Nanobody design against a CZB domain-containing protein from Anoxybacillus

The nanobody covered a largely helical surface of the CZB domain-containing protein from Anoxybacillus, where a tryptophan and a spread of aliphatic side chains lay among charged and polar residues. All structures here were computer models of target and binder together, and all binding outcomes were predicted from them rather than measured.

Target sequence: MIVGYETVRPEDVASHYQCRLGKWYFDEQTKKQLQGTPAYEKLNAPHERVHIAAKKAAEAYAKGDLKGAEAQLIELEQASIEVIRLIDELIEKVEKERTFETHLA

Starting nanobody: EVQLLESGGGLVQPGGSLRLSCAASGRSFFFFYMAWFRQAPGKERELVSEIDIIGRTKYADSVKGRFTISRDNSKNTLYLQMNSLKPEDTAVYYCNADDILFIIPPEYWGQGTLVTVSS

Here is the predicted structure of the unmutated complex.
């Protein structure tokens, strides 16, 4: 459950470049290790959707548009589910590769 | 609500070893960016080691070769193996974890576990 946007100013919502996941995603070492991996390549779009929806929810709350805020929280949840799915897929791939390499060493 | 619980601290002689654990509890999170920090008396809290969601590690220069961070994603548990301990390693050690989906920056910190290295 993603809550708390009714008290957050829109200008205080971080962009997807500035959050912990974004800093990890755009890091040069991450890119070198994971570029070309489908889950990694697909991750940016739903991650951006999460942050856009969060900012729009905060904006809607700030102007008293509760219906609009709830619509944005639904979008935020849907985008978050996709982010989670892709990261889980990526972790499985990386762990599988590490296990295989360990057996060969 | 995420709660972090450190364990494994204690008194050890120089050259000894300790293994710290940090268990994350609360709602199931399957993505943690996790780190160990430490704070010696009168000093600023400093990063000791961190491990990202895919298992990459980084270490402070002062602990490289002596400390090993690891994690068990299935248990949301972070470990710090500390070998060749020195009096300079004496500090309260804190676990830090971020749920990577928090858009408002989280401050998940444990209460700390004391490590004393003294003869």
């Amino acid at each position: 459950m993603i809550v708390g946007y009714e008290t957050v100013r829109p200008e205080d919502v971080a962009s997807h470049y500035q959050c912990r996941l974004g800093k990890w995603y755009f890091d040069e070492q991450t890119k070198k290790q994971l570029q070309g991996t489908p889950a990694y390549e697909k991750l940016n779009a739903p991650h951006e959707r999460v942050h856009i929806a969060a900012k729009k929810a905060a904006e809607a709350y700030a102007k008293g548009d509760l219906k609009g805020a709830e619509a944005q929280l639904i979008e935020l949840e849907q985008a978050s589910i996709e982010v989670i799915r892709l990261i889980d897929e990526l972790i499985e791939k990386v762990e599988k590769e590490r296990t295989f390499e360990t057996h060969l060493a | 609500e995420v709660q972090l619980l450190e364990s494994g601290g204690g008194l050890v002689q120089p050259g000894g070893s300790l293994r710290l654990s940090c268990a994350a509890s609360g709602r199931s999170f399957f993505f943690f960016y996790m780190a160990w920090f430490r704070q010696a008396p009168g000093k600023e809290r400093e990063l000791v080691s961190e491990i990202d969601i895919i298992g990459r590690t980084k270490y402070a220069d002062s602990v490289k070769g002596r400390f090993t961070i690891s994690r068990d994603n299935s248990k949301n548990t972070l470990y710090l193996q500390m070998n060749s301990l020195k009096p300079e390693d004496t500090a309260v050690y804190y676990c830090n974890a971020d749920d990577i989906l928090f858009i408002i920056p989280p401050e998940y910190w444990g209460q700390g576990t004391l490590v004393t290295v003294s003869s």

Residues are numbered sequentially along each chain, without an antibody numbering scheme. At the start, the binder's CDR1 lay against target R20, I84, I87 and D88, and its CDR2 gathered around target W24. CDR3 stretched from target R20 and L21 across to Y5, V8 and the helix bearing V50, H51 and A54. Each step was made on the best design so far, called the baseline, and compared with it.

Step 1 made the swap R56N in CDR2, and predicted binding was about the same. The arginine had formed a salt bridge with target D27 and had leaned on and hydrogen-bonded to T30. The shorter, neutral asparagine bonded to target Q33 instead, so one polar attachment seemed to make up for another. The starting design remained the baseline.

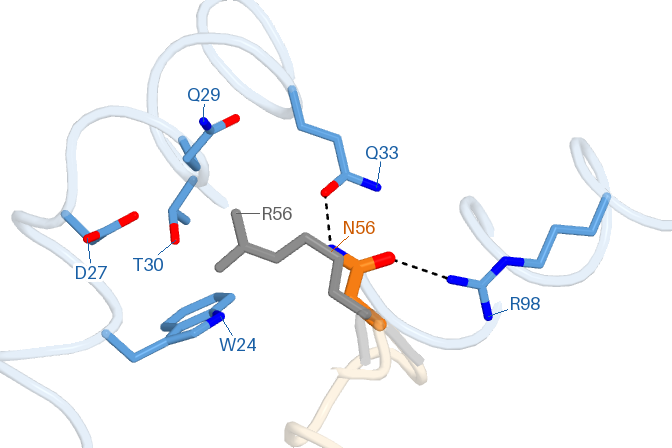
R56N, with the old side chain in gray, the new one in orange and target residues, including D27, T30 and Q33, in blue. Only one of the repeated predictions is pictured each time, with dashes for its possible hydrogen bonds; the discussion ignores those that don't recur across predictions.

Step 2 combined I53Y and R56N in CDR2 with I103V in CDR3, and predicted binding was much stronger. Binder I53 had rested against target W24 and I87. The tyrosine lay against L21 and W24 and hydrogen-bonded to the L21 backbone, which an isoleucine side chain cannot do. Binder N56 exchanged the arginine's contacts for hydrogen bonds to target Q33 and R98, while V103 gave up target V50, H51 and A54 and only grazed Y5. Elsewhere, binder I54 gained target L90, and binder F30 lost target D88. The tyrosine was a plausible source of the gain, though this step did not isolate it. All three swaps were carried forward.

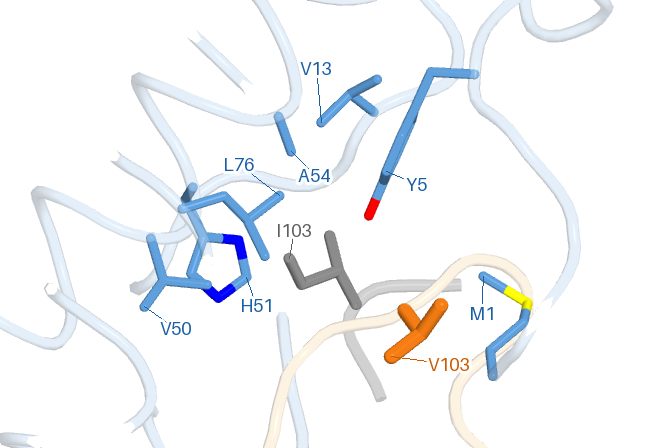
I103V, with target residues including Y5, V50, H51 and A54.

Step 3 tried Y53L alone, which was predicted to diminish binding greatly. Leucine touched target W24 and I87 but lost both the contact with L21 and the bond to its backbone. Hydrophobic bulk alone was apparently a poor substitute for a ring tipped with a hydroxyl, and the tyrosine stayed.

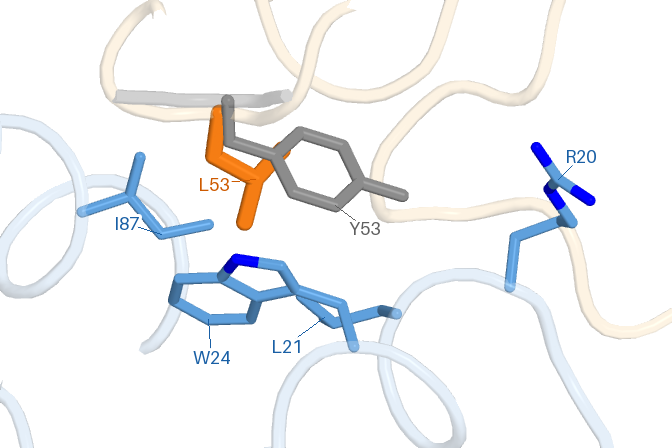
Y53L beside target R20, L21, W24 and I87.

In step 4, a design with Y53W in CDR2 and I100W and I104M in CDR3 was predicted to bind far more weakly. In the baseline, binder Y53 had held target L21 and W24, I100 had met L21 and I87, and I104 had covered Y5, V8 and V13. The variant could not be placed reliably, so its contacts were unknown. Two tryptophans near target L21 may have crowded the site. The swaps were dropped.

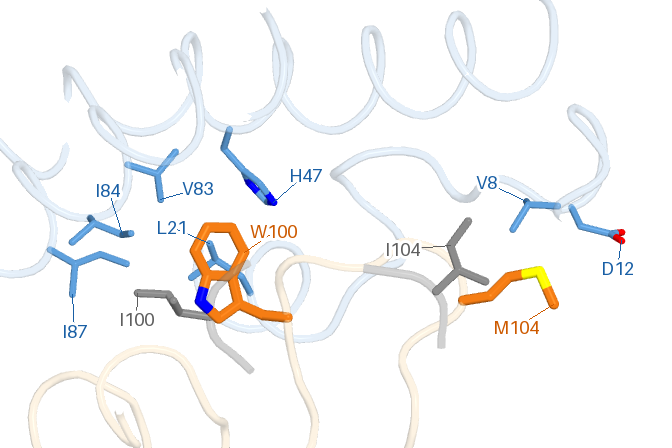
I100W and I104M, with target residues including V8, L21 and I87.

Step 5 brought together F31L in CDR1, Y53I in CDR2 and F102D in CDR3, and predicted binding was weaker. Binder F31 had spread over target I84, I87, D88 and I91, whereas the leucine found no lasting partner. Binder I53 returned to target W24 and I87 without the backbone bond, and binder Y33 lost target W24. At binder position 102, a faint touch on target C19 and H51 disappeared. Several of these losses could have contributed, and the baseline stood.

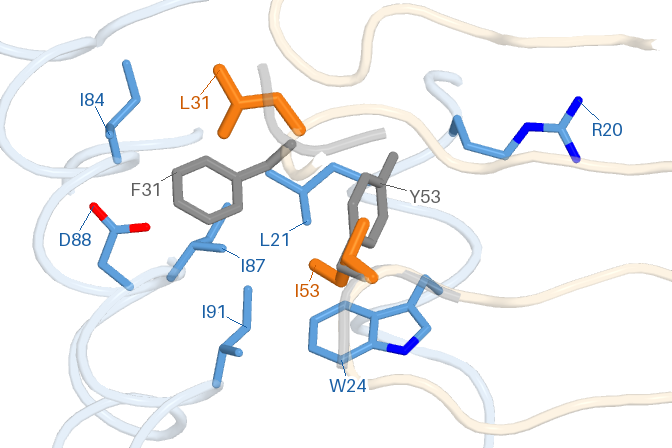
Y53I and F31L, with target residues including L21, W24, I84 and I87.

Step 6 made F31L and F102D together with the CDR3 swap I100A, and the design was predicted to bind more tightly. Binder L31 kept target I84 and I87 but not D88 or I91. Binder A100 only brushed target L21 and I87, where isoleucine had sat firmly, and D102 was as marginal near target C19 and H51 as the phenylalanine had been.

The new contacts appeared elsewhere. Binder F30 regained target D88, and binder V103 reached target V13 and formed a backbone-to-backbone hydrogen bond with A14. Against that, binder D98 lost its salt bridge to target R20, and binder I104 lost target Y5. Smaller side chains may have let the loops settle differently, but no single swap could be credited. All three entered the baseline.

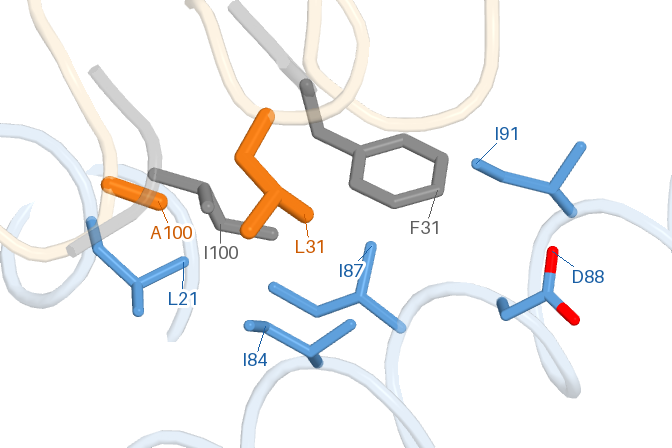
F31L and I100A, with target L21, I84, I87, D88 and I91.

Step 7 introduced F30Y, D52E and A100V, one in each CDR, and predicted binding was much weaker. Binder Y30 added a hydrogen bond to target D88 and kept I91 but lost I84. Binder E52 still touched target W24, though without the aspartate's hydrogen bond. Binder V100 made fuller contact with target L21 and I87, and I104 recovered target Y5. These additions did not compensate, perhaps because the lost contacts mattered more, and nothing was kept.

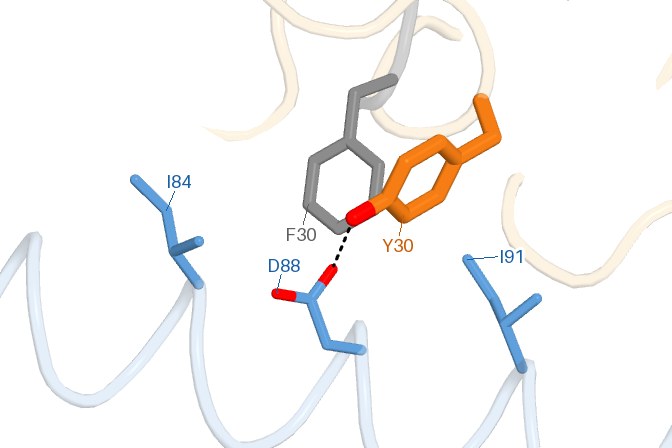
F30Y beside target I84, D88 and I91.

In step 8, L31V, D52M and D98Q, again one per CDR, were predicted to diminish binding sharply. The original residues had contacted target I84 and I87, W24, and R20, respectively. No dependable complex emerged to show what replaced those contacts. Removing two negative charges near target R20 and W24, including the carboxylate bonded to the tryptophan, was a possible cause. The baseline was unchanged.

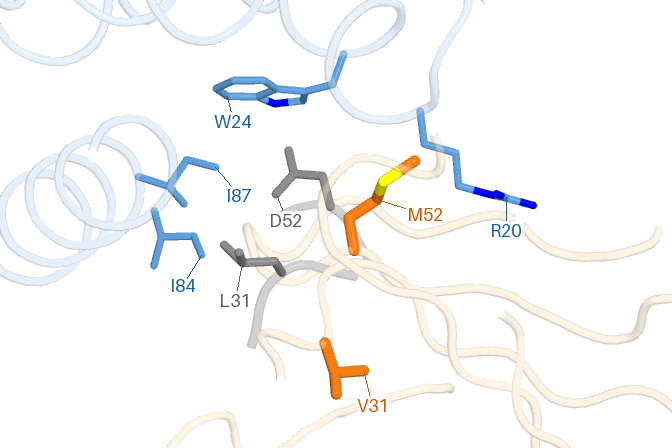
D52M and L31V, with target R20, W24, I84 and I87.

Step 9 tried F30V and Y33W in CDR1 with D52W in CDR2, giving far weaker predicted binding. Binder F30 had covered target I84, D88 and I91, Y33 had lain on target R20 and W24, and D52 had bonded to that same tryptophan. The variant's position on the target was uncertain, so crowding around W24 by the new indole rings remained a conjecture. These swaps were set aside.

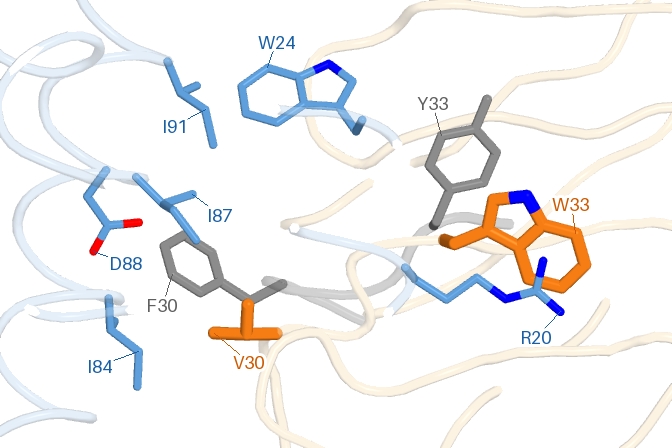
F30V and Y33W, with target residues including R20, W24, I84 and I91.

Step 10 made L31N in CDR1 with D52E and Y53F in CDR2, and the design was predicted to bind more weakly. The polar N31 left the hydrophobic target pair I84 and I87, and binder F30 lost target D88. Binder E52 kept the hydrogen bond to target W24 this time. Binder F53 matched the tyrosine's contacts with target R20, L21 and W24 but had no hydroxyl for the L21 backbone. Although binder D98 regained its salt bridge to target R20, the variant was not adopted.

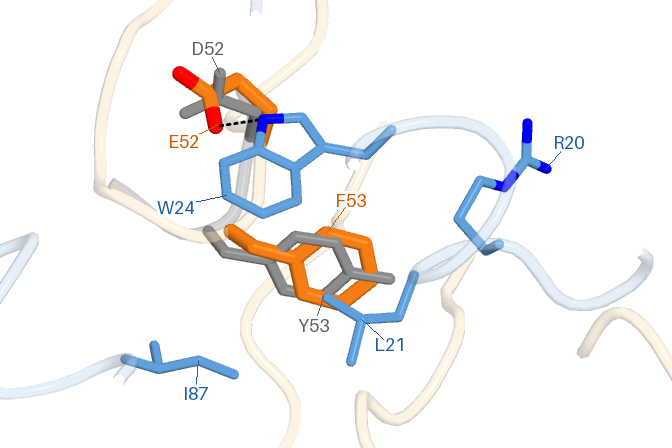
Y53F and D52E, with target R20, L21, W24 and I87.

With Y53I alone in step 11, predicted binding was much weaker. The isoleucine lay against target I87 and I91, giving up R20, L21, W24 and the backbone bond. Binder L31 lost target I87, while the salt bridge from binder D98 to target R20 returned. This single reversal supported the idea that the tyrosine had contributed to the gain in step 2, and Y53 was retained.

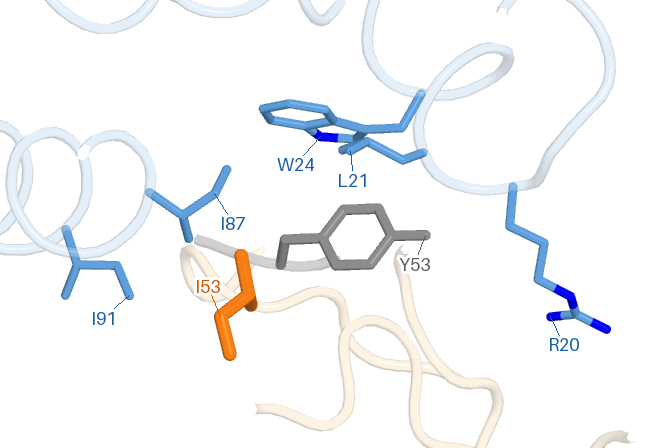
Y53I among target R20, L21, W24, I87 and I91.

Step 12 joined Y53F to the CDR3 swaps A100Y and P105N, a combination predicted to diminish binding. Binder F53 contacted target L21, W24, I87 and I91 without the backbone bond. Binder Y100 pressed on target L21, and N105 lost the proline's slight touch on target D12. Binder I104 gained target Y5, but V103 lost target V13 and its bond to A14. The bulkier residue or the loss of the rigid proline may have reshaped CDR3. The baseline held.

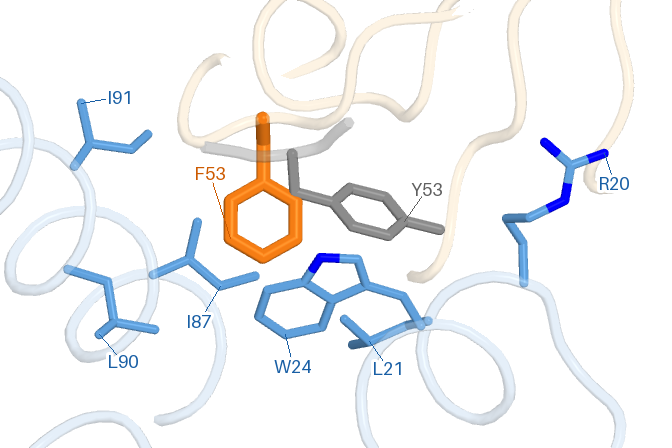
Y53F, with target residues including L21, W24, I87 and I91.

In step 13, F30Y in CDR1 with D52A and I54Y in CDR2 left predicted binding far weaker. The binder shifted, its Y30 meeting target S80 in place of I84, D88 and I91, and its A52 losing hold of target W24. Binder I54 had fitted among target W24, L34, L90, I91 and V94, whereas Y54 lay on L21, W24 and I87. Binder Y53 left target L21 for I87 and a hydrogen bond to D88, as though the new tyrosine had displaced it. None of the swaps was kept.

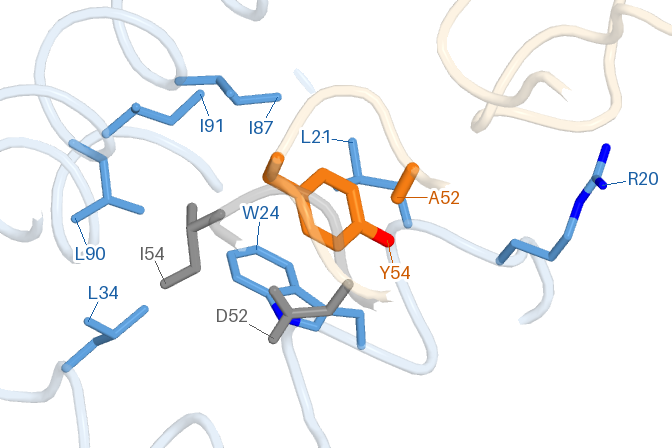
I54Y and D52A, with target residues including L21, W24, L34 and I87.

Step 14 made R27L, Y53G and I104V, one in each CDR, and the design was predicted to bind much more weakly. Binder R27 had had no stable partner, I104 had touched target V8, and Y53 had engaged target R20, L21 and W24. The modeling yielded no trustworthy arrangement for the variant, which was discarded. Given the earlier single swaps, removing the whole tyrosine side chain was the likeliest cause.

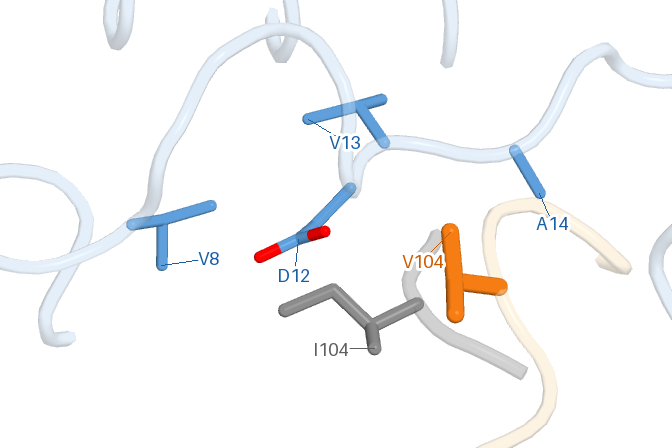
I104V, with the variant laid onto the earlier design's pose beside target V8, D12, V13 and A14.

Step 15 combined D52M and Y53L in CDR2 with V103M in CDR3, and predicted binding was far weaker. The nanobody sat differently, with M52 detached from target W24 and L53 touching only target I87. Binder V103 had nestled among target Y5, V13, V50, H51 and A54, but methionine reached only A14 and lacked the backbone bond. Both loops seemed to have lost their footing, and the baseline stayed.

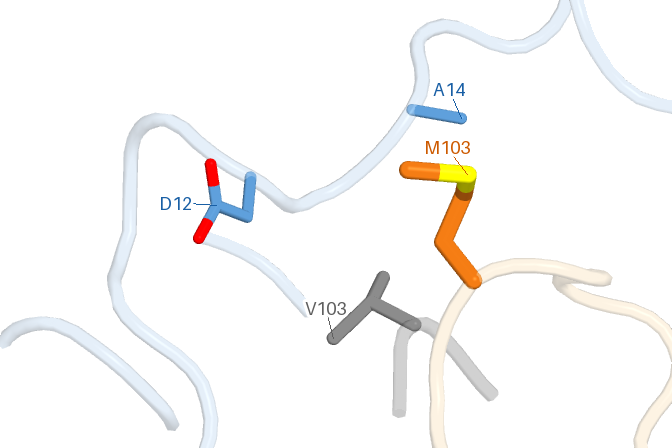
V103M, with the old binder laid onto the new pose beside target D12 and A14.

In step 16, F32L in CDR1 with Y53I and I54V in CDR2 gave weaker predicted binding. Neither residue at binder position 32 engaged the target consistently. Binder I53 met target W24 and I87 but lost R20, L21 and the backbone bond. The smaller V54 kept target W24, L90 and V94, lost L34 and I91, and bonded through its backbone to R98. That bond and a restored salt bridge from binder D98 to target R20 may have softened the loss of the tyrosine, but the swaps were dropped.

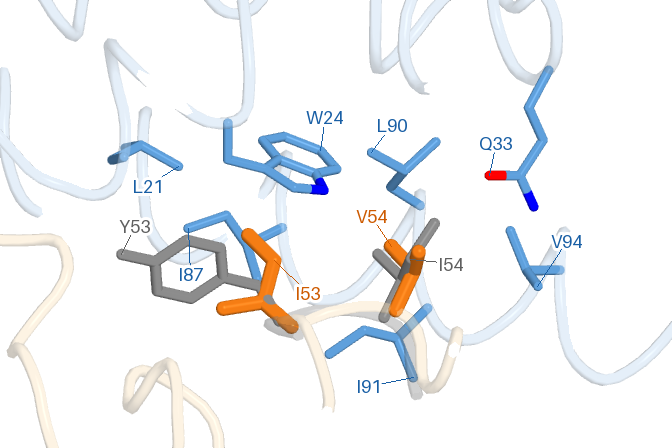
I54V and Y53I, with target residues including W24, I87, L90 and V94.

Step 17 tried A100E alone in CDR3, which was predicted to diminish binding greatly. The alanine had sat lightly beside target L21 and I87, and the glutamate found no stable contact. The binder shifted, its F30 losing target D88 and I91 and its I54 losing I91, although its D98 formed a salt bridge with target R20 and its L101 gained target V50. A charge was probably costly to bury against this hydrophobic patch. Alanine stayed.

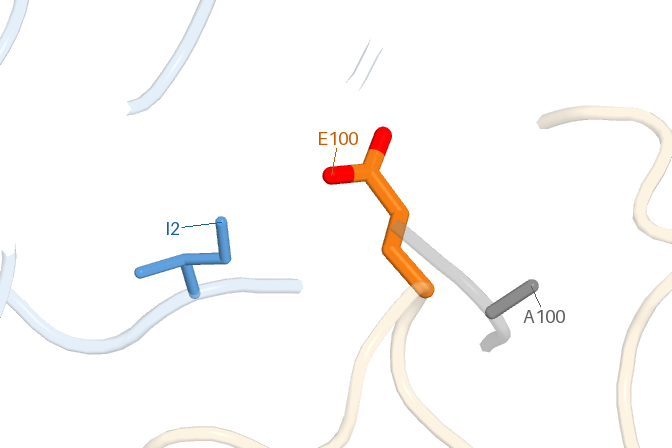
A100E, with the old binder laid onto the new pose and target I2 drawn.

Step 18 tried T57A alone in CDR2, which was predicted to boost binding. Neither threonine nor alanine made lasting contact with the target, so the contacts did not explain the result. An indirect effect on the shape of CDR2 was possible. The swap was carried forward.

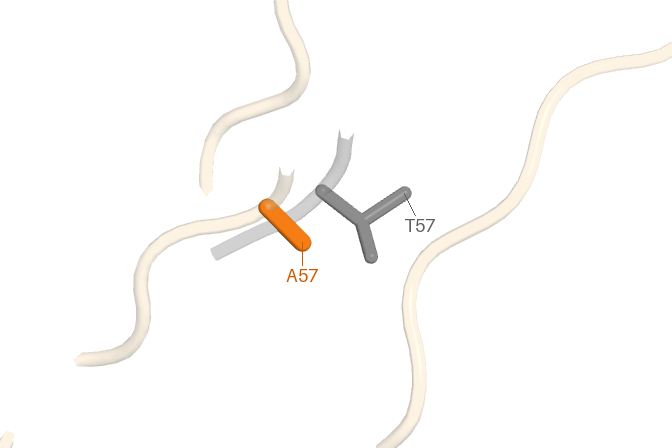
T57A, with no target residue close enough to be drawn.

The design from step 18 was the best overall, carrying F31L, I53Y, R56N, T57A, I100A, F102D and I103V. It was predicted to bind far more tightly than the starting nanobody, and its interface was modeled with confidence.

Final nanobody: EVQLLESGGGLVQPGGSLRLSCAASGRSFFLFYMAWFRQAPGKERELVSEIDYIGNAKYADSVKGRFTISRDNSKNTLYLQMNSLKPEDTAVYYCNADDALDVIPPEYWGQGTLVTVSS

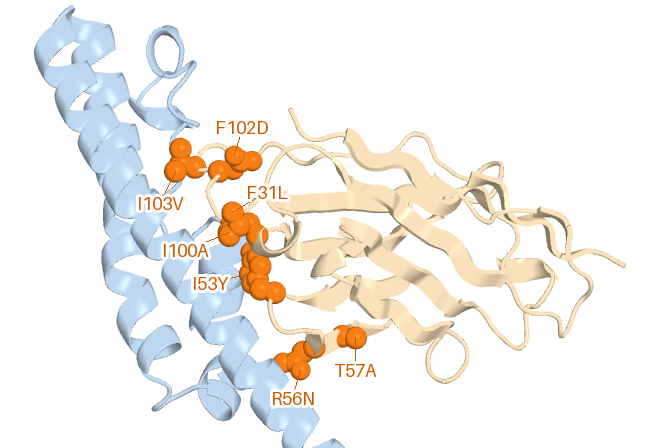
The whole final complex, with the target in pale blue, the binder in pale orange and the side chains that differ from the start as orange spheres.

The predictions favored a binder anchored by CDR2 around target L21 and W24. The clearest preference was for tyrosine at binder position 53, with its ring against both residues and a hydrogen bond to the L21 backbone. Leucine or isoleucine alone greatly weakened predicted binding, and no combination that replaced the tyrosine matched its baseline. Beside it, the favored design had a short acidic D52 bonded to target W24, an aliphatic I54 among target W24, L34, L90 and V94, and a polar N56 reaching target Q33 and R98. Positions 52 and 54 were changed only in combinations, so those preferences were less certain, and R56N alone made little difference. Alanine was favored over threonine at 57 for no visible reason.

In the other loops, the predictions favored hydrophobic binder residues at 30, 31 and 101 along the target helix bearing I84 and I87, with binder Y33 and D98 against target R20. They also favored a small, uncharged residue at 100, a compact V103 near target V13 and V50 with its backbone bonded to A14, and I104 on target V8, although these preferences rested largely on grouped swaps and modeled contacts. They argued against glutamate at 100 and against combinations that added large aromatics around target L21 and W24. A salt bridge to target R20 was not enough to strengthen predicted binding, since it appeared in several losing variants and was absent from the best design.